# Redesigning an antibody against a GGDEF domain-containing protein from Burkholderiaceae, one mutant at a time

Some protein surfaces offer a binder one obvious greasy pocket. This one doesn't. It mixes positive and negative side chains with scattered hydrophobic ones, and much of it is built from strands, whose backbones can pair with a binder's own. An antibody here has to match charges, cover the greasy spots and line up its loops with strand backbone, all at once.

The target is a GGDEF domain-containing protein from Burkholderiaceae, and the sequence shown may be only one domain of it. The binder is an antibody Fv with a heavy and a light chain. The structures, and the verdicts on whether each replacement strengthened, weakened or kept binding, were computed, not measured.

Target sequence: MATKLARKRDLACVRIGFEEYLLDADKAMQAIKLFRESVRCRRHFAGSHKCQYVVGEKPELELMLVDAEQVLMPRDLPAIGSDVD

Starting antibody: VH: EVQLVESGGGLVQPGRSLRLSCTTSGFTFSDYFISWFRQAPGKGLEWVGFIKDKASGGTAEYAAFVKGRFTISRDDSRSIAYLQMTSLKPEDTAVYYCSRPIPNGTAIAYWGQGTLVTVSS VL: DILMTQTPLSLSVTPGQPASISCKSSQSPLYIITYPPGYWYLQKPGQSPQLLIYETSKRFSGVPERFSGSGSGTDFTLKIRRVEAEDVGVYYCMQLRGGQYTFGQGTKVEIK

Structure prediction before any mutation:
């Protein structure tokens, strides 16, 4: 079908630390490569009018391929009271 | 000195509820997520869930076995985290630990001494 | 589901001799991950767990140099160059995978 031929990209879910992002799979692969070279940080104001960045652990990085049928829009969620967690 | 102290454990009948507290000191509590782990007698360590720091949204996440029975919350003004357990089962019998990661990380570095929860009739 | 498998499950070591513990994790084949970090914990008898190694090979503050970690991908190794009496206890590997902390089943280390 023309729809299948027009769709060249799969979706992926990228987890960076405890946050997850859905995007095009080849973009997700690029993101993983970039963040692999990063560290966590937190801004710190030492009272000198300067912002300092305190270095932390390397972020956890994961990528999972996602089929279009796995994607639900908020309007399509099951009604309240479902047995689904 | 970083300190976490669990309390509220004890003997409870199946189906009942119990609230554990994690009282902390020696660090800026609001900057850290807090994780709960458990260890059944003679068994290994198992993650229960965590609650994120406020800047990261302050939301909680849980292991699959929890199935809505447990709720993790925090009171940043008192530097206390809580584990509310409901519908307790005998398999929930364990020493429960609260914990804190290294700064700006996820490596769990600081653990309380644990509090024993026994679920038995 | 992620499984963390440690080998051996029990280890009896002459003091001063080396020890090595392996950890392997499994996961759904749909995951693509860039060398997830490994963690090692020691639980001495009657004590809470203590962190030994994070980021696969970094020693936590106060951990003796005889402990070293290494690994790649889903395979990690903890080595103790010369085991001392204070090193007895249960060693756990751990990873944060799929947003969850998963521990290995533990390796009991004893002095013979």
């Amino acid at each position: 079908m023309a729809t299948k031929l027009a769709r060249k990209r799969d979706l992926a879910c990228v987890r960076i630390g405890f946050e997850e992002y859905l995007l095009d799979a080849d973009k997700a692969m690029q993101a993983i490569k970039l963040f692999r070279e990063s560290v966590r940080c937190r801004r710190h104001f030492a009272g000198s009018h300067k912002c300092q960045y305190v270095v932390g652990e390397k972020p956890e990085l994961e990528l999972m391929l996602v089929d279009a049928e796995q994607v639900l829009m908020p309007r399509d969620l099951p009604a309240i009271g479902s047995d689904v967690d | 000195e970083v300190q976490l102290v669990e309390s509220g454990g004890g003997l409870v009948q199946p189906g009942r509820s119990l609230r554990l507290s994690c009282t902390t000191s020696g660090f800026t509590f609001s900057d850290y997520f807090i994780s709960w782990f458990r260890q059944a007698p003679g068994k290994g360590l198992e993650w229960v869930g965590f609650i994120k720091d406020k800047a990261s949204g302050g939301t909680a996440e849980y292991a699959a076995f929890v199935k809505g029975r447990f709720t993790i919350s925090r009171d940043d003004s008192r530097s206390i985290a809580y584990l509310q357990m409901t519908s307790l089962k005998p398999e929930d019998t364990a020493v429960y630990y609260c914990s804190r990661p290294i700064p700006n990380g996820t490596a769990i570095a600081y653990w309380g001494q644990g509090t024993l929860v026994t679920v038995s009739s | 589901d992620i499984l963390m498998t440690q080998t051996p499950l029990s280890l009896s070591v002459t003091p001063g001799q080396p020890a090595s513990i392996s950890c392997k994790s499994s996961q759904s084949p749909l995951y693509i991950i860039t060398y997830p970090p490994g963690y090692w914990y020691l639980q001495k008898p009657g004590q809470s767990p203590q962190l030994l190694i994070y980021e696969t090979s970094k020693r936590f503050s106060g951990v003796p140099e005889r402990f070293s970690g290494s690994g790649s991908g889903t395979d990690f190794t903890l080595k103790i160059r010369r085991v001392e009496a204070e090193d007895v206890g249960v060693y756990y590997c751990m990873q944060l995978r799929g947003g969850q902390y998963t521990f290995g089943q533990g390796t009991k280390v004893e002095i013979k």

Numbering runs sequentially along each chain, so it won't match the usual antibody schemes. On the target, the positive residues include R15, R36, R40 and R42, the negative ones E19, E57, E60 and E62. F18, L61, L63 and M64 supply grease. In the starting model, heavy K52 pairs with target E19 and light R97 with target E62, while several aromatic side chains and light L96 gather around target F18. Each mutant below was built on the running best, which at first is the starting antibody.

1. The first mutant combined light Y31R, E55K and R97N. Y31, in the first light-chain loop, packed on target E62 and M64. E55, in the second loop, sat near the like-charged E57 but hydrogen-bonded through its side chain to the backbone of K58. R97, in the third, made a salt bridge with E62. With these replacements, the binder was predicted to bind the target less avidly, and the running best stayed. The model gave no trustworthy placement for the new side chains. One plausible factor is that neutral N97 can't form a salt bridge with E62, but the three changes can't be separated.

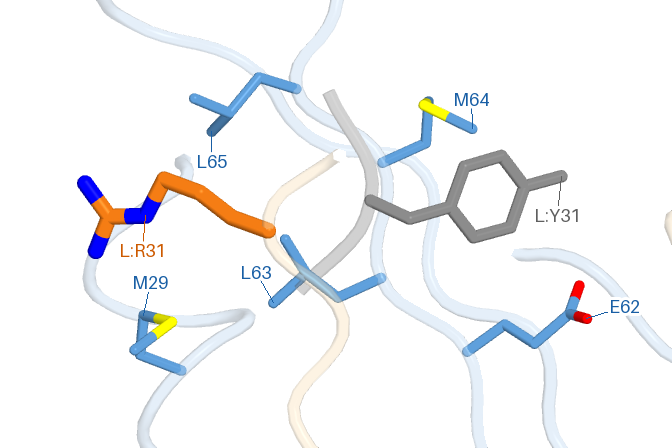
Light Y31R near target residues M29, E62, L63, M64 and L65, with the old side chain in gray, the new one in orange and the target's residues in blue. Only one of the repeated predictions is pictured each time, with dashes for its possible hydrogen bonds; the discussion ignores those that don't recur across predictions.

2. Next came heavy F33W and F50Y with light R97L. Both phenylalanines, from the first and second heavy-chain loops, packed on target F18, and R97 again held E62. The computed verdict was an inferior binder, so the running best was kept. Again the pose was too uncertain to read contacts from. W33 and Y50 are still aromatic, whereas L97 has no charge to offer E62, which may have mattered, though nothing here isolates it.

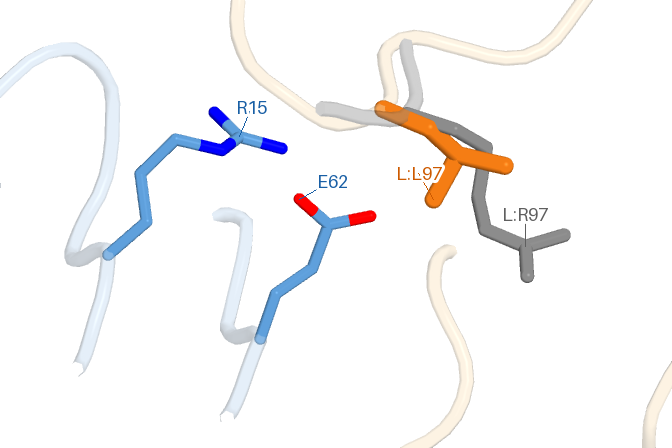
Light R97L laid onto the earlier design's pose, near target residues R15 and E62.

3. This mutant carried heavy G58Y with light L30N and T34V. Heavy G58, in the second loop, had no steady contact with the target. In the first light-chain loop, L30 packed on target M64 and T34 only grazed L61. Predicted affinity for the target: improved. All three replacements were carried forward. Y58 still found no steady contact, N30 paired backbone to backbone with target L65, and V34 packed on I32. Valine's greasier side chain probably suits I32 better than threonine's, but the gain belongs to the set.

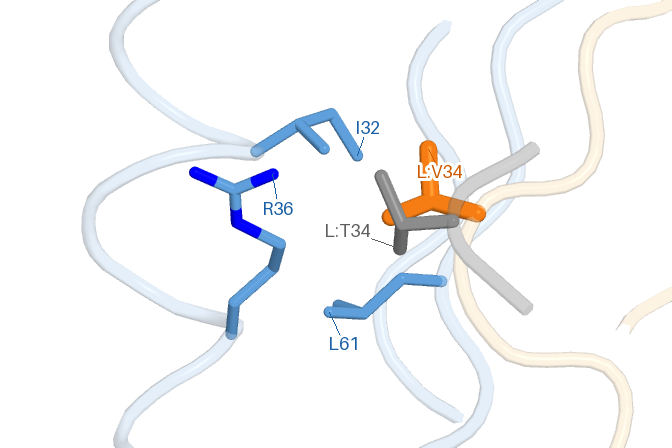
Light T34V near target residues I32, R36 and L61.

4. Heavy D31L and T106R were joined by light I32K. D31, in the first heavy-chain loop, packed on target R42 and gave it a backbone hydrogen bond. T106, in the third, packed on F18 and E60, with side-chain hydrogen bonds to E57 and E60 and a backbone one to E57. Light I32 packed on L63 and paired with its backbone. The mutant was expected to bind the target about as before, and it was not adopted. L31 and K32 kept their predecessors' contacts. R106 swapped the threonine's side-chain hydrogen bonds for a salt bridge with E60, while light L96 lost its packing on F18. Gains and losses may simply have balanced.

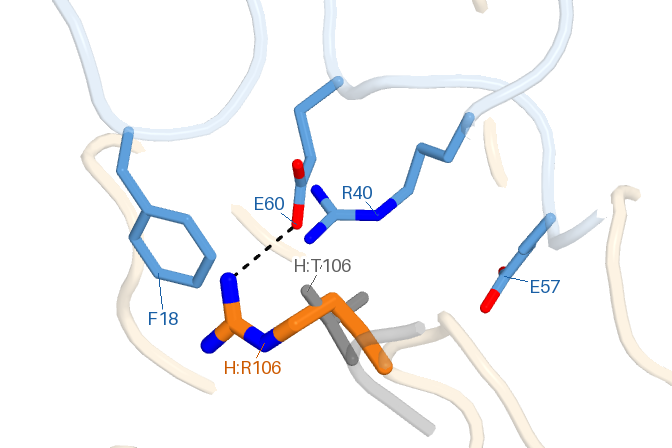
Heavy T106R near target residues F18, R40, E57 and E60.

5. Heavy D31K and A107N were tried with light Y35E. Heavy A107, in the third loop, gave target E57 a backbone hydrogen bond, and light Y35 packed on L61 and paired with its backbone. The model judged the result an equivalent binder, and the running best stayed. K31 and N107 kept their backbone hydrogen bonds, though K31 no longer packed on R42. E35 kept its pairing with L61 and added a salt bridge with R36. That new charge pair may have offset the placing of a lysine beside R42.

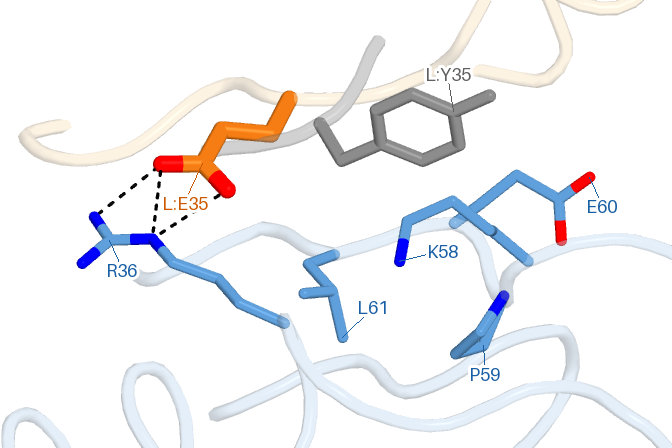
Light Y35E near target residues R36, K58, P59, E60 and L61.

6. Heavy D31S and T106Y were combined with light Y54F, a framework position that only brushed target E57. The contacts of D31 and T106 were as described above. Predicted affinity for the target: worsened, so the mutant was set aside. S31 kept the backbone hydrogen bond to R42, and F54 now packed on E57. Y106 spread over G17, F18, R40, E57 and P59 but lost the threonine's side-chain hydrogen bonds to E57 and E60. That loss of polar contact may outweigh the extra packing.

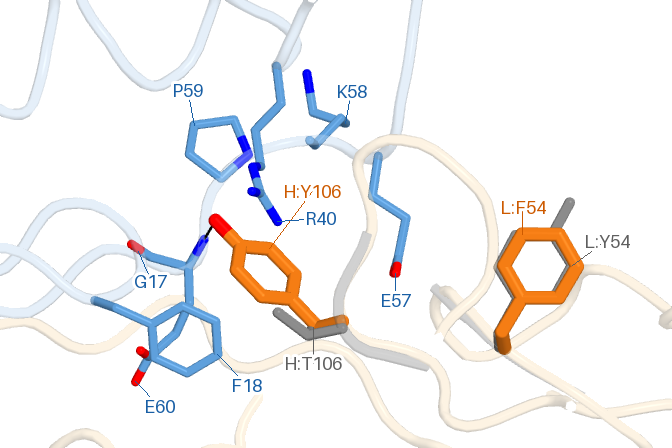
Heavy T106Y and light Y54F near target residues G17, F18, R40, E57, K58, P59 and E60.

7. A single replacement followed, heavy I102V in the third loop, where I102 packed on target E57. With V102, the binder was predicted to hold the target just as before, and the running best was unchanged. The valine packed on E57 too. It is slightly smaller but equally greasy, which fits the lack of any clear effect.

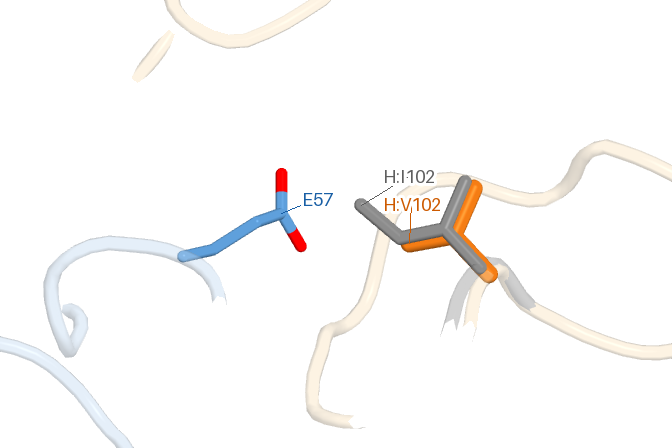
Heavy I102V near target residue E57.

8. Heavy N104F came with light V34T and G99S. N104, in the third heavy-chain loop, hydrogen-bonded through its side chain to target R42 and to the backbone of V54, and paired backbone to backbone with E57. V34 packed on I32, and G99, in the third light-chain loop, lightly touched R15 and F18. This was predicted to be an inferior binder and went no further. F104 packed on R42, V54 and G56 and kept the pairing with E57, but heavy D31 and D53 lost their polar contacts with R42. T34 merely skimmed L61 and E62, and S99 changed little. Phenylalanine's bulk may crowd this spot, though V34T could share the blame.

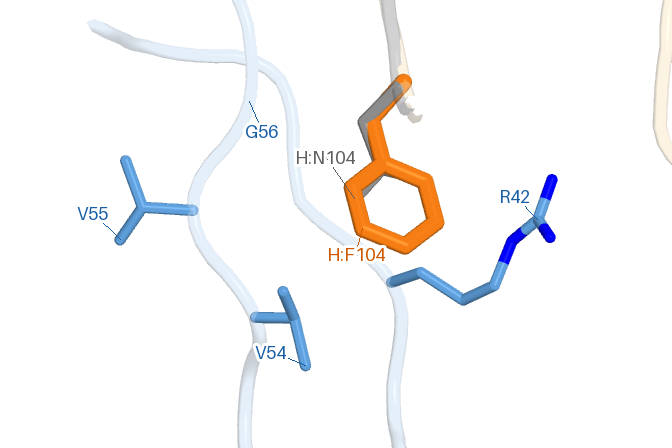
Heavy N104F near target residues R42, V54, V55 and G56.

9. Light L96G was made alone. L96, in the third light-chain loop, packed on target F18 and E60. Predicted affinity for the target: greatly improved. G96 joined the running best, and the credit is its own. It gave up the leucine's packing but made a backbone hydrogen bond to R15. Elsewhere, heavy K52 gained a side-chain hydrogen bond to the backbone of F18, and N104 packed on R40 and C41 while losing its hydrogen bond to R42. A likely reason is size: without the leucine, the two surfaces may settle together better.

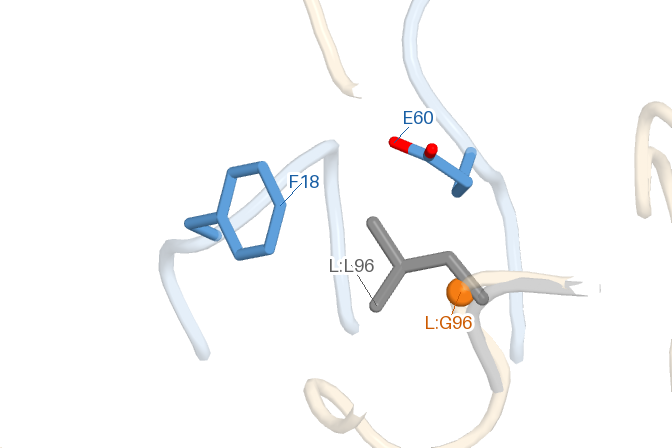
Light L96G near target residues F18 and E60.

10. Heavy P103V and G105Y were paired with light Y101N. P103 and G105, in the third heavy-chain loop, made only light contacts, the first with target G56 and the second with F18, R40 and E57. Light Y101 packed on F18. The mutant was predicted to bind the target far less avidly and was dropped. V103 only brushed R42 and V54, Y105 packed on G56 and E57, and N101 had no steady contact. Heavy I102, N104 and T106 each lost a contact as well. Asparagine has no aromatic ring to set against F18, which may be part of the story.

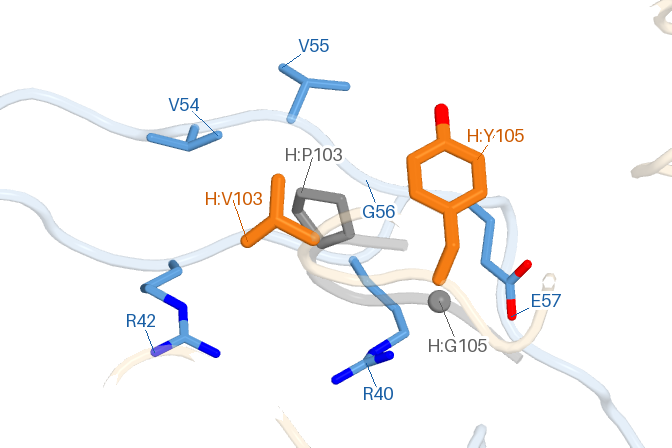
Heavy G105Y and P103V near target residues R40, R42, V54, V55, G56 and E57.

11. Heavy G105R was tested by itself, with the glycine again touching F18, R40 and E57 only lightly. The prediction was an inferior binder, and the glycine stayed. R105 packed on G56 and E57, and heavy K52, N104 and T106 picked up contacts. In exchange, D31 lost its contacts with R42, and K52 its hydrogen bond to the backbone of F18. A long side chain in place of a glycine may disturb the neighboring contacts.

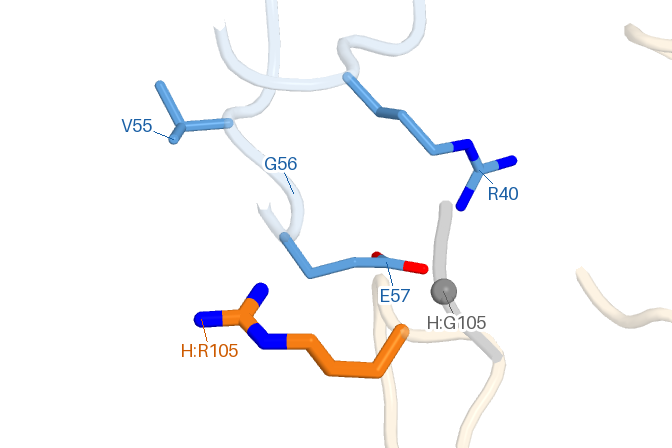
Heavy G105R near target residues R40, V55, G56 and E57.

12. Three light-chain replacements came together: N30V, V34E and G99K. N30 now only grazed target L63, M64 and L65. V34 packed on I32, R36 and L61 and paired with the backbone of L61, and G99 lightly touched R15 and F18. Predicted affinity for the target: much worse, and the running best held. V30 packed on M64. E34 made a salt bridge with R36, and its backbone pairing moved from L61 to L63. K99 made a salt bridge with E20. Meanwhile heavy N104 and T106 lost contacts with R40. A charged glutamate may sit poorly beside greasy I32 and L61, even with R36 nearby.

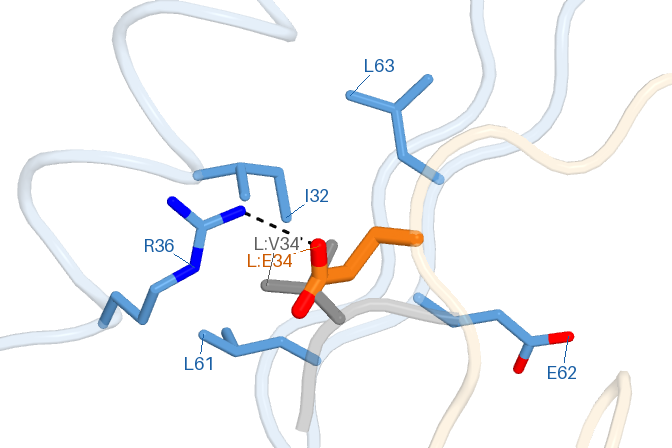
Light V34E near target residues I32, R36, L61, E62 and L63.

13. Heavy D53S and A107G were combined with light Y31F. D53, in the second heavy-chain loop, made a salt bridge with target R42. A107 gave E57 a backbone hydrogen bond, and Y31 packed on E62 and M64. With these changes the binder was expected to hold the target far less avidly, and none was kept. No dependable pose emerged. Neutral S53 can't form a salt bridge with R42, a possible contributor among three.

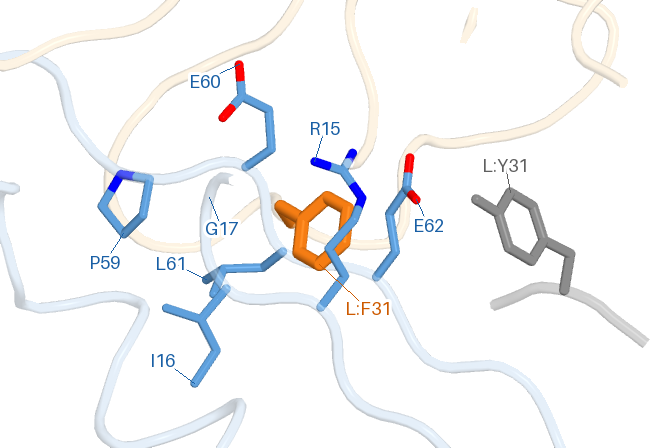
Light Y31F laid onto the earlier design's pose, near target residues R15, I16, G17, P59, E60, L61 and E62.

14. Heavy F50W was tried with light N30D and E55Q. F50 packed on target F18, N30 touched its neighbors lightly, and E55 packed on E57 and hydrogen-bonded to the backbone of K58. The mutant was predicted to be a far inferior binder, so the running best remained. Yet W50 still packed on F18, D30 paired with the backbone of L65, and Q55 kept E55's contacts while adding a hydrogen bond to E57. Heavy N104 and T106 lost contacts with R40, but the contacts don't really explain so large a drop.

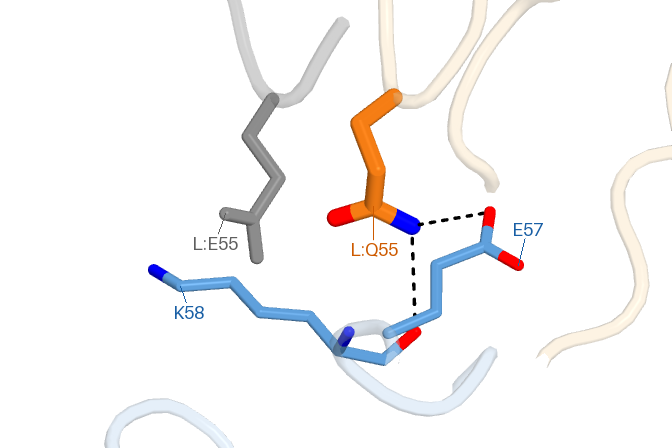
Light E55Q near target residues E57 and K58.

15. Light Y31H, Y39N and R97N followed. Y31 packed on target E62 and M64, Y39 packed on and hydrogen-bonded to E57, and R97 held its salt bridge with E62. Predicted affinity for the target: far worse, and the mutant was discarded. The new side chains had no reliable placement. Losing the positive charge opposite E62 may again have hurt, but the trio can't be untangled.

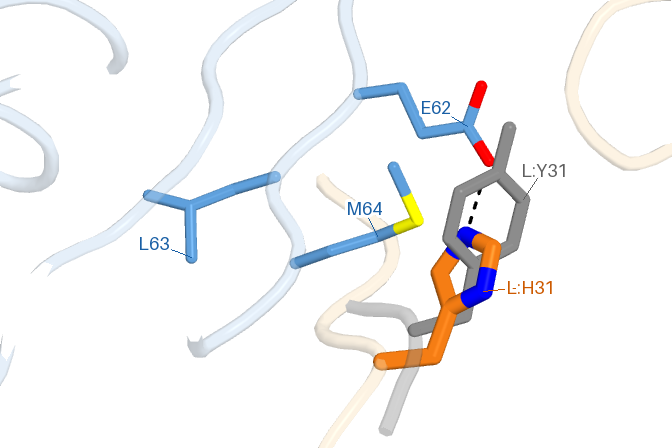
Light Y31H near target residues E62, L63 and M64.

16. Heavy N104G was joined by light Y35I and P37N. N104 held target R40, C41, V54 and E57 through packing and hydrogen bonds. Y35 packed on K58, P59 and L61 and paired with the backbone of L61, while P37 packed on E60. This mutant was predicted to bind the target more avidly, and all three replacements were carried forward. G104 made only light contacts. I35 packed on R36 and L61 and kept the backbone pairing, and N37 hydrogen-bonded to the backbone of K58. Heavy T106 gained contacts with R40 and E57, though D53 lost its salt bridge with R42 and F33 its packing on F18. Asparagine's polar side chain offers a hydrogen bond that proline's can't, a likely help, but the gain is shared.

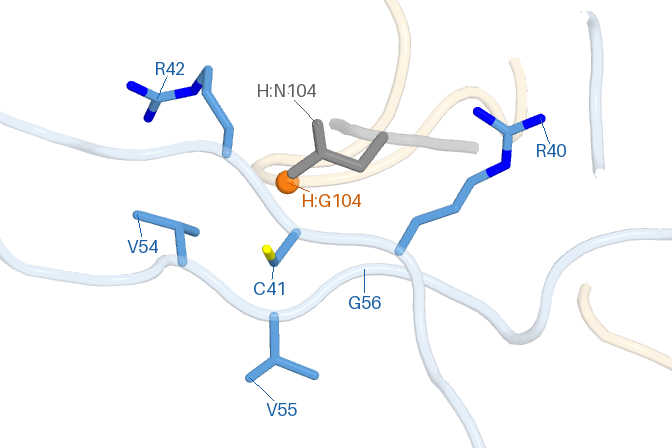
Heavy N104G near target residues R40, C41, R42, V54, V55 and G56.

17. Three glycines were filled at once: heavy G105R with light G96L and G99R. G105 lightly touched target R40, G56 and E57, G96 made its backbone hydrogen bond to R15, and G99 skimmed R15 and F18. The computed verdict was a far inferior binder, and the glycines stayed. R105 made a salt bridge with E57 and R99 one with E20, but L96 barely met R15 and heavy A107 lost its backbone hydrogen bond to E57. The added bulk may have cost more than the new charge pairs returned.

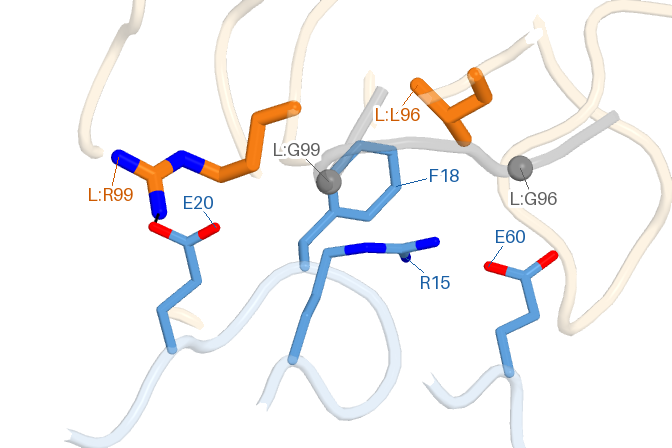
Light G99R and G96L near target residues R15, F18, E20 and E60.

18. Light G96L was then made alone, putting leucine where the glycine gave target R15 a backbone hydrogen bond. Predicted affinity for the target: worsened, and G96 was retained. L96 packed on F18 and E60 again, and heavy F33 regained F18, but the hydrogen bond to R15 went, as did light Y101's packing on F18. As before, leucine's bulk is the likeliest culprit.

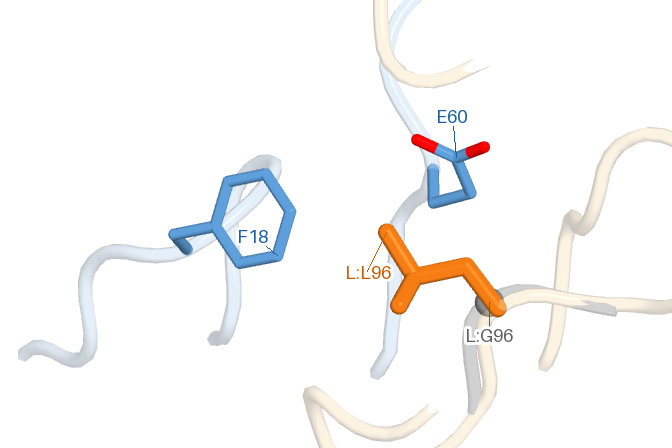
Light G96L near target residues F18 and E60.

The overall best is therefore the mutant that added heavy N104G and light Y35I and P37N. It also carries heavy G58Y and light L30N, T34V and L96G, and is predicted to bind far better than the starting antibody.

Final antibody: VH: EVQLVESGGGLVQPGRSLRLSCTTSGFTFSDYFISWFRQAPGKGLEWVGFIKDKASGYTAEYAAFVKGRFTISRDDSRSIAYLQMTSLKPEDTAVYYCSRPIPGGTAIAYWGQGTLVTVSS VL: DILMTQTPLSLSVTPGQPASISCKSSQSPNYIIVIPNGYWYLQKPGQSPQLLIYETSKRFSGVPERFSGSGSGTDFTLKIRRVEAEDVGVYYCMQGRGGQYTFGQGTKVEIK

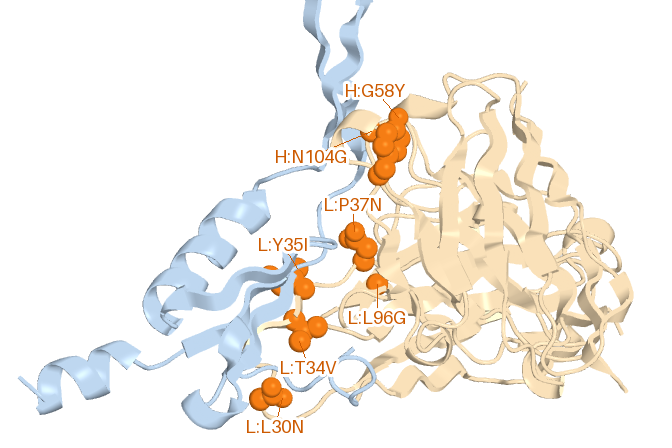
The whole final complex, with the target in pale blue, the binder in pale orange and the side chains that differ from the start as orange spheres.

What does this target want from a binder? The clearest answer is at light position 96, where the predictions favor glycine. Swapping leucine out helped greatly, and putting it back hurt, each time as a lone change. Heavy 105 also favors glycine: arginine alone was predicted to weaken binding, and the mutants with tyrosine or arginine there alongside other changes fared far worse. Light 99 looks similar, but it was never tested alone.

The first light-chain loop lies along target strand backbone, and greasy side chains seem to suit its inner face. Valine at 34 and isoleucine at 35 both arrived in improved mutants, beside I32, R36 and L61. Glutamate at 35 was tolerated in company, while glutamate at 34 appeared in a much weaker mutant. Asparagine at 30 and 37 also came in with gains, though neither was isolated.

Charge matching is the next lesson. The predictions favor keeping light R97 opposite target E62, since every mutant that lost it was predicted to be worse, always with other changes. Light Y31 and E55 deserve the same caution for the same reason. Heavy K52, facing target E19, was never varied.

Around target F18, heavy F50 and light Y101 provide aromatic packing, and mutants that changed either did worse, again in company. Heavy T106 seems to need a polar side chain that can reach target E57 or E60: arginine roughly held its own, while tyrosine came with a loss. At heavy 104, small looks better than bulky, and at heavy 102 either isoleucine or valine should do.

Above all, avoid filling the glycines or counting contacts as proof. Several mutants gained salt bridges or packing and were still predicted to bind worse.